Scientist: How does the starting minibinder sit on its target, a class IV aminotransferase from Candidatus Roizmanbacteria?

Target: MLYLNHHRHILEGTTSNFFTVIGGTLITPKGGILLGITRGVVIELAKKLIIPIIETDLLYSQIPLFDEAFITASNKEVMPVVEIDDQIVGNGKVGRITKRLMSAYTLLR

Starting design: MRVTFSFEDGDDPLFEFEFSASSDDPEEVYEEMLDAVEEYVENSDGGLSAEQLEYLIAMIRVIVKLLKTDDSLSVRVILN

Backbone model:
């Protein structure tokens, strides 16, 4: 459940923020109405884990580039995304960086 | 192809600049972008650590991939 703006940018879900991993770099959209607290926590965790992070808007047409994906929500964990519509993300399995962030987030709770 | 870079350390802005590619060749764009970012970082206070350089290389490679499908980006780079 991802929102697209009129330029077909991936924004976020109705109750969640979107993240992807491309080439070992964590990416989350800059734009969006809802910047959740959990999104901020995940960004801080990635900094502590020395995972490169950029914030930039993502296009729907860029999904084939995604090696991993996950979503966050204010009262939810890091939730892996292995398929978007009819497109498999990466190899269709939960990615390594996603697992590291899931584990780090669980230790904070 | 244009990229507006905003480099930050946590909530502290470090610097911003715009990059405009002079080529359509992805490898040339990568080298130009890396040179531009390195020049800006070297002209700011402090140099690059080996870890920060690896960060920049990884990020620039991804940004070049994204530019193939979107000819302008506004990117916030979060340094560690």
């Amino acid at each position: 459940m991802l929102y697209l703006n009129h330029h077909r940018h991936i924004l976020e879900g109705t109750t969640s923020n979107f993240f992807t991993v491309i080439g070992g770099t964590l990416i989350t959209p800059k734009g969006g109405i809802l910047l959740g607290i959990t999104r901020g926590v995940v960004i801080e965790l990635a900094k502590k884990l020395i995972i490169p992070i950029i914030e930039t808007d993502l296009l729907y047409s860029q999904i084939p580039l995604f090696d991993e994906a996950f979503i966050t929500a204010s009262n939810k964990e890091v939730m892996p995304v292995v398929e978007i519509d009819d497109q498999i993300v990466g190899n269709g399995k939960v990615g390594r960086i996603t697992k590291r962030l899931m584990s780090a987030y669980t230790l904070l709770r | 192809m244009r990229v507006t870079f905003s480099f930050e350390d946590g909530d502290d802005p470090l610097f911003e600049f715009e990059f405009s590619a002079s080529s359509d060749d992805p490898e040339e764009v990568y080298e130009e972008m890396l040179d531009a970012v390195e020049e800006y970082v070297e002209n700011s206070d402090g140099g690059l650590s080996a870890e920060q350089l690896e960060y920049l290389i990884a990020m620039i490679r991804v940004i070049v991939k994204l530019l193939k499908t979107d000819d302008s980006l506004s990117v916030r780079v979060i340094l560690n």

Colleague: Binder strand 3 pairs with the target's strand at I53 and E55, while binder helix 2 covers target I22, P52 and I54 and reaches Q62. All structures and binding outcomes here are computed, not measured.

Scientist: What does L66→N/R76→Y do, in helix 2 and strand 3?

Colleague: It ranks far lower than the start. Binder L66 lay against target Q62, and R76 formed a salt bridge with target E55. The mutant has no reliable placement, so neither replacement can be singled out.

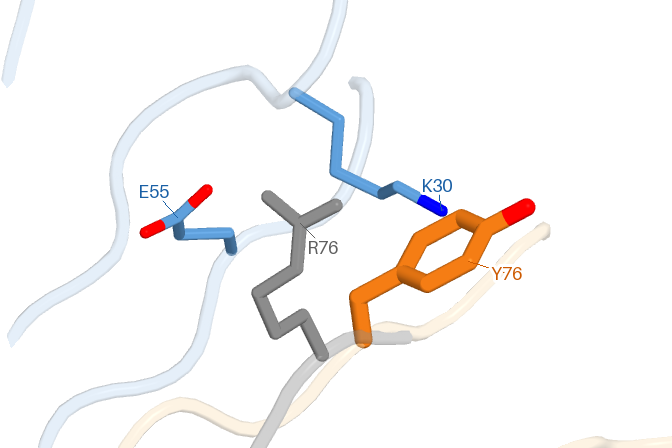
R76→Y overlaid on the earlier pose near target K30 and E55, with the old side chain gray, the new orange and target residues blue. These views use one predicted model apiece and draw its polar contacts as dashes; the discussion ignores those that don't recur across predictions.

Scientist: And V62→T/R76→E, in the same helix and strand?

Colleague: The calculation strongly disfavors it. Threonine adds hydrogen bonds to target I22 and T25, but glutamate puts a negative charge beside target E55. Repulsion replacing a salt bridge plausibly outweighs the gains.

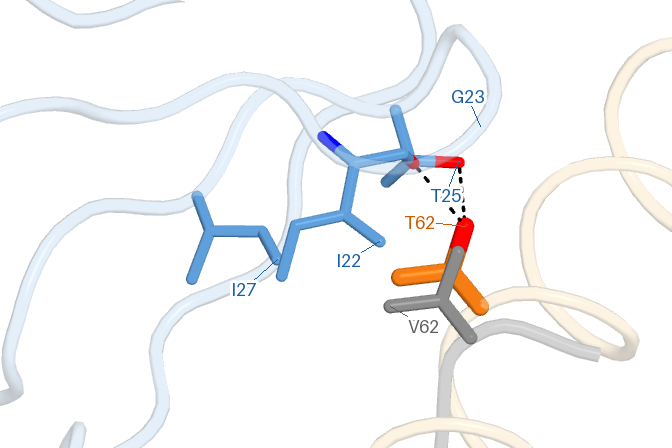
V62→T with target I22, G23, T25 and I27.

Scientist: What about T69→V in helix 2, with S74→D/I78→L in strand 3?

Colleague: It ranks lower. Valine cannot keep threonine's hydrogen bond to target Q62, aspartate turns a hydrogen bond with target K30 into a salt bridge, and leucine loses target K47. Their effects cannot be separated here.

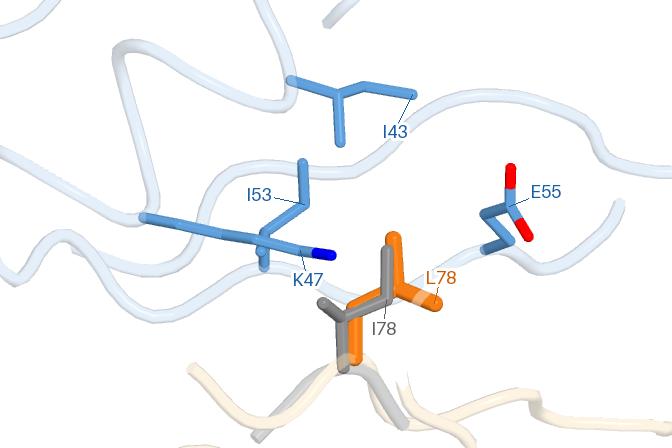
I78→L with target I43, K47, I53 and E55.

Scientist: How does V62→A/I78→L compare?

Colleague: It is predicted to improve binding and becomes the running best. Alanine touches target T25 as well as I22, and leucine trades target K47 for I43. A smaller residue may let helix 2 settle closer, since binder A58 gains a hydrogen bond to target T25.

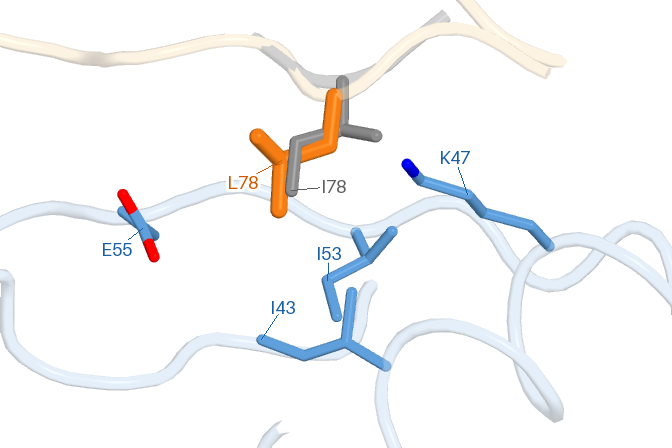
I78→L beside target I43, K47, I53 and E55.

Scientist: Take E51→Q/T69→V/D70→N, in helix 2 and the following loop.

Colleague: This mutant is disfavored. Glutamine and asparagine retain contact with target I50 and L59, respectively. Valine again forfeits the hydrogen bond to target Q62, suggesting that threonine's hydroxyl matters.

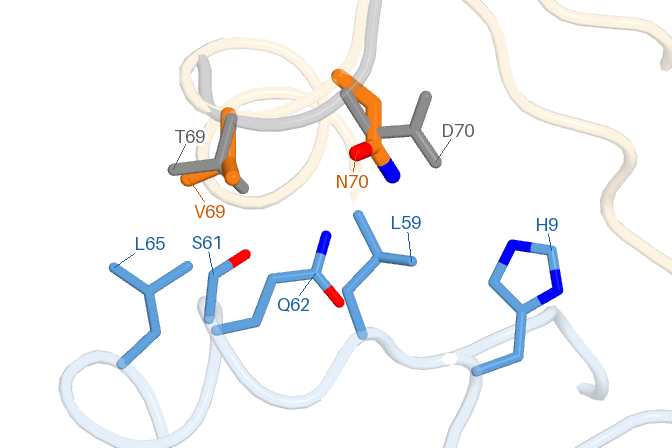
T69→V/D70→N with target H9, L59, S61, Q62 and L65.

Scientist: What of T4→N/A36→R, in strand 1 and helix 1?

Colleague: It ranks higher and is carried forward. Neither position holds a lasting target contact, before or after. Binder I63 now meets target I54, but the contacts offer no clear explanation.

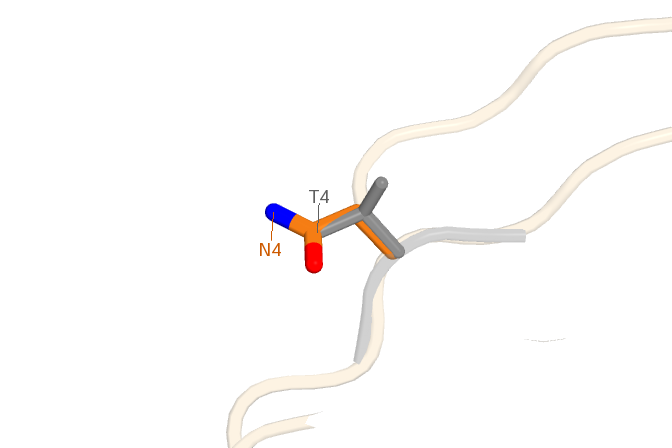
T4→N, with no target residue near enough to draw.

Scientist: And Y55→N/D70→N/S74→D, spanning helix 2, the loop and strand 3?

Colleague: The calculation favors it, making it the running best. Where tyrosine rested on target I50 and P52, N55 hydrogen-bonds to I50's backbone and still touches P52. Binder N70 keeps target L59, while D74 keeps T56 but loses K30. The new hydrogen bond may help, though it is not tested alone.

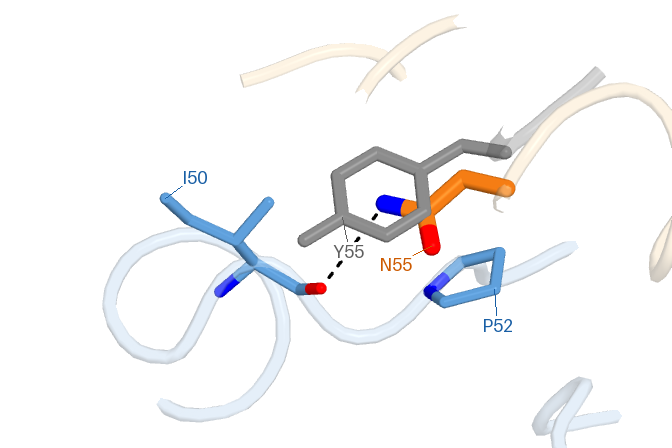
Y55→N with target I50 and P52.

Scientist: How does L73→V/L78→K fare, in strand 3?

Colleague: It is predicted to impair binding severely. Binder L73 only grazed the target, whereas L78 nestled against target I43 and I53. No dependable pose emerges, perhaps because a charge suits those hydrophobic neighbors poorly.

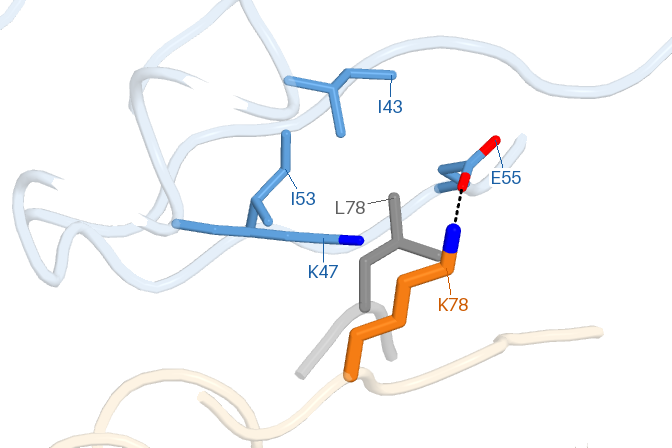
L78→K with target I43, K47, I53 and E55.

Scientist: What about M59→W/L78→F, in helix 2 and strand 3?

Colleague: It ranks about level, so the running best stays. Tryptophan keeps methionine's contacts and adds packing against target T25, while phenylalanine adds target K47 and I54. Both rings seem to fit, without evident benefit.

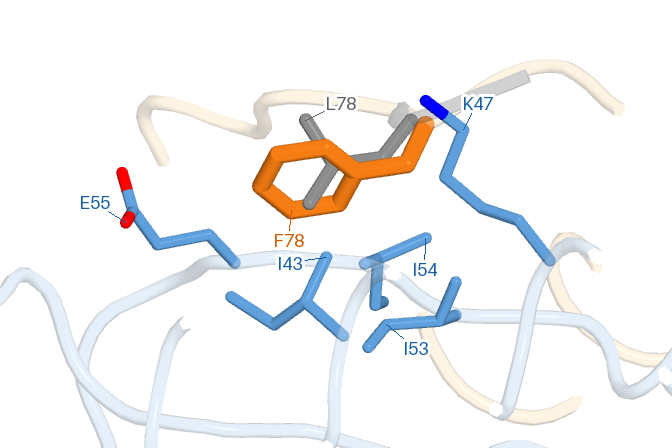
L78→F with target I43, K47, I53, I54 and E55.

Scientist: And A58→V/N80→R, in helix 2 and at the C-terminus?

Colleague: Predicted binding is essentially unchanged. Valine adds contact with target G24 and P52 and preserves the backbone hydrogen bond to T25. Arginine, like asparagine, hydrogen-bonds to target K47.

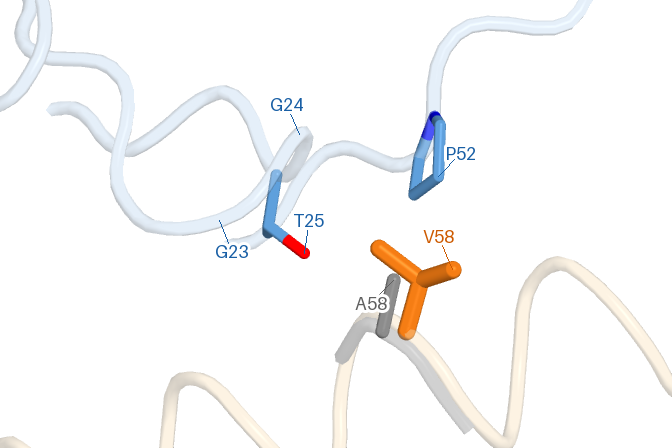
A58→V with target G23, G24, T25 and P52.

Scientist: Consider E51→D/K65→Y, both in helix 2.

Colleague: The calculation is indifferent. Aspartate sits more firmly against target I50, and tyrosine contacts target I22 where lysine met target L65. Both positions appear tolerant.

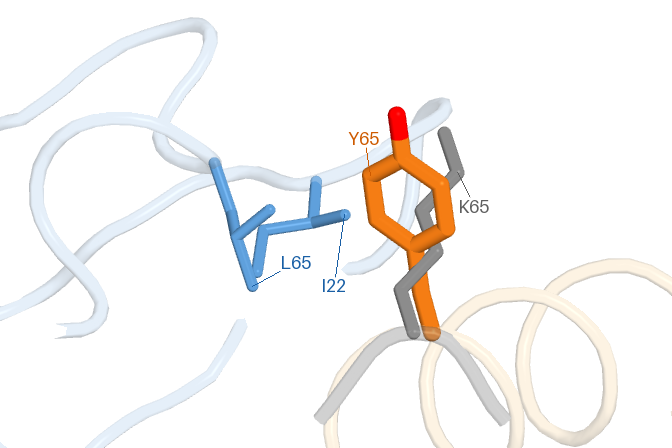
K65→Y with target I22 and L65.

Scientist: What happens with V75→S/L78→V, in strand 3?

Colleague: It ranks far lower. Both positions lose their contacts, including those with target I54 and I53. The binder shifts, and its N-terminal R2 and N4 pair with the target strand instead. Reduced hydrophobic surface probably undermines the original arrangement.

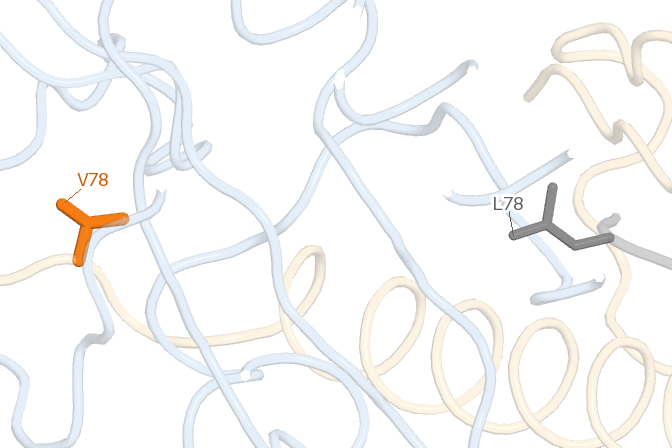
L78→V, with the old binder overlaid on the new pose and no target residue near enough to draw.

Scientist: And E51→P/L66→T, in helix 2?

Colleague: It is predicted to impair binding. Position 51 only skims target I50 either way. Threonine keeps target Q62 but loses leucine's contacts with target I22 and L58. That lost packing may be responsible, though proline can also disturb a helix.

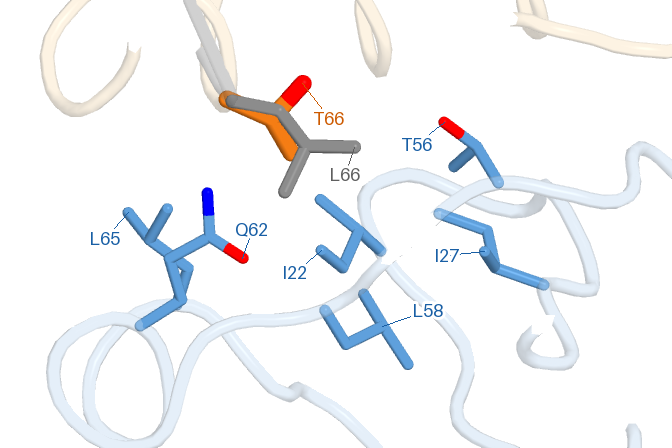
L66→T with target I22, I27, T56, L58, Q62 and L65.

Scientist: How about D74→E/V77→M, in strand 3?

Colleague: It is heavily disfavored. Yet glutamate keeps the backbone hydrogen bond to target T56, and methionine still touches target I54. Binder M59 loses its hydrogen bond to target T25, but the contacts hardly account for such a drop.

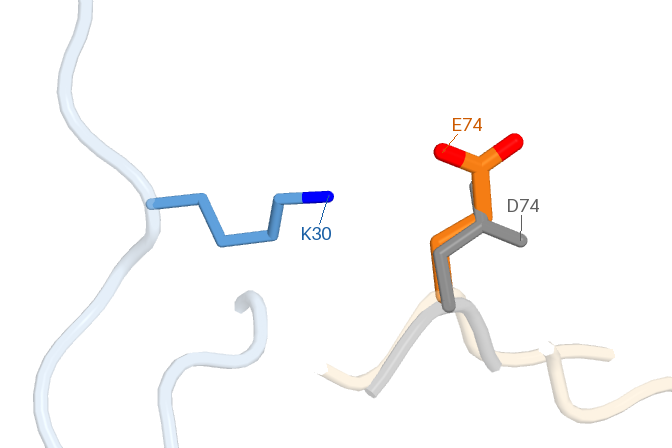
D74→E with target K30.

Scientist: What does K65→L/L79→F do, in helix 2 and strand 3?

Colleague: The ranking hardly moves. Leucine takes over lysine's contact with target L65, and phenylalanine gains target P52 and I53. Binder V77, L78 and N80 each lose a contact, possibly cancelling the gain.

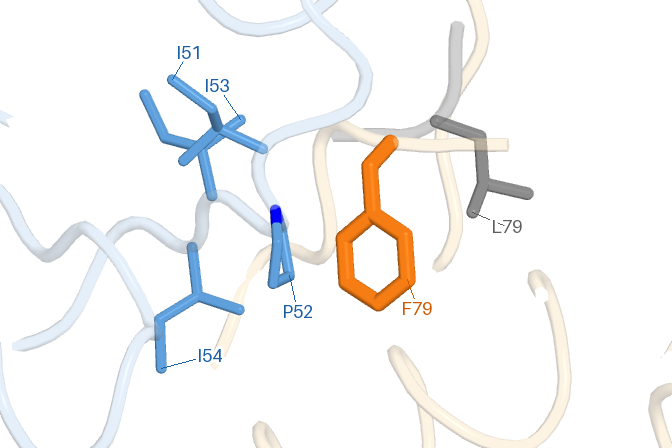
L79→F with target I51, P52, I53 and I54.

Scientist: And D9→K/M59→V, in strand 1 and helix 2?

Colleague: It ranks higher and becomes the running best. Position 9 has no stable target contact either way, and valine keeps methionine's contacts with target T25 and I54. Binder A62 regains target T25 while I63 loses I54, leaving the cause unclear.

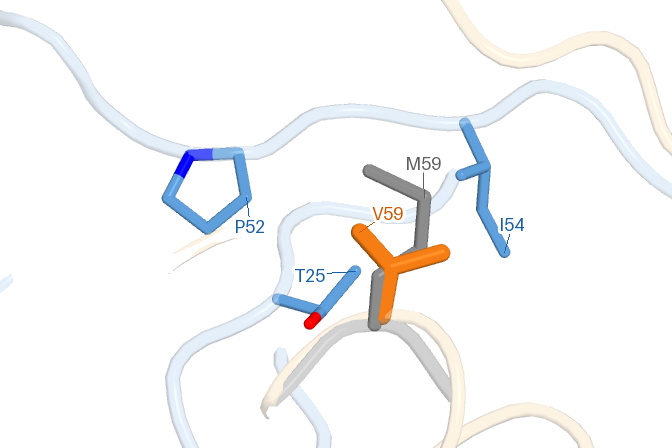
M59→V with target T25, P52 and I54.

Scientist: What about V59→L/N80→I, in helix 2 and at the C-terminus?

Colleague: The calculation disfavors it sharply. Leucine keeps valine's contacts, but isoleucine loses asparagine's hydrogen bond to target K47. Since position 59 accommodates even tryptophan, the missing polar contact is the likelier cause.

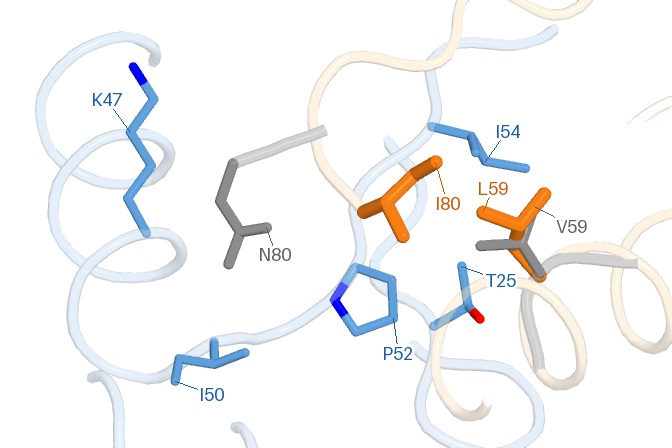
V59→L/N80→I with target T25, K47, I50, P52 and I54.

Scientist: And G10→E/V75→Q, in a loop and strand 3?

Colleague: It ranks far lower. Binder G10 just brushed target K47, and V75 lay against target I54 and T56. Neither replacement holds a contact, and the binder shifts so that its R2 pairs with target E55. As with serine, a polar residue at 75 seems ill suited to target I54.

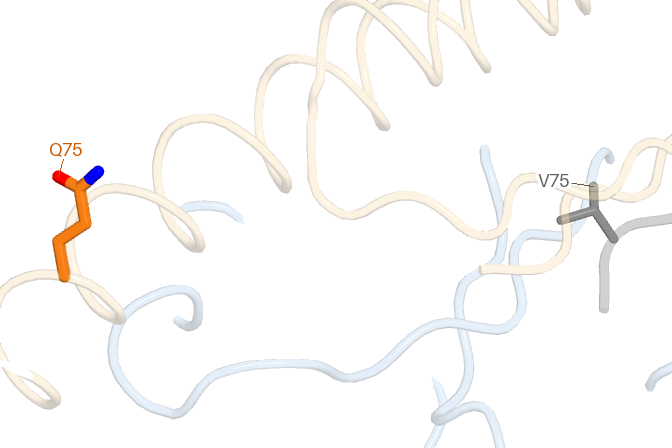
V75→Q, with the old binder overlaid on the new pose and no target residue near enough to draw.

Scientist: Which design is best overall?

Colleague: The one carrying T4→N/D9→K/A36→R/Y55→N/M59→V/V62→A/D70→N/S74→D/I78→L. It ranks far higher than the start, with a confidently predicted interface.

Final design: MRVNFSFEKGDDPLFEFEFSASSDDPEEVYEEMLDRVEEYVENSDGGLSAEQLENLIAVIRAIVKLLKTNDSLDVRVLLN

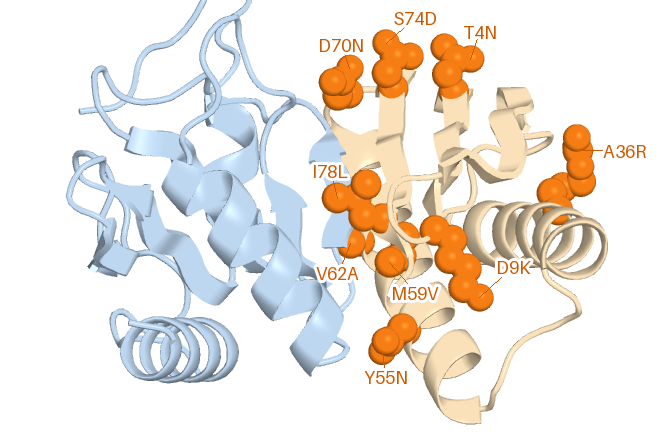
The final complex, with the target pale blue, the binder pale orange and side chains that differ from the start as orange spheres.

Scientist: So what does this target want from a binder?

Colleague: The predictions favor pairing with its strand from I53 to T56, using hydrophobic side chains at binder positions 75, 77 and 78, with leucine or phenylalanine at 78, and R76 opposite target E55. In helix 2, they favor a small residue at 62 against target I22 and T25, a hydrophobic one at 59 over target I54, and leucine at 66 reaching target I22 and L58. Polar residues at binder 55, 69 and 80 supply hydrogen bonds to target I50, Q62 and K47.

The calculation disfavors mutants with a negative charge facing target E55, polar residues at binder 66, 75 or 78, or side chains at binder 69 or 80 that cannot hydrogen-bond. Extra contacts alone do not ensure a higher rank. Because replacements always come in groups, each of these preferences remains an inference.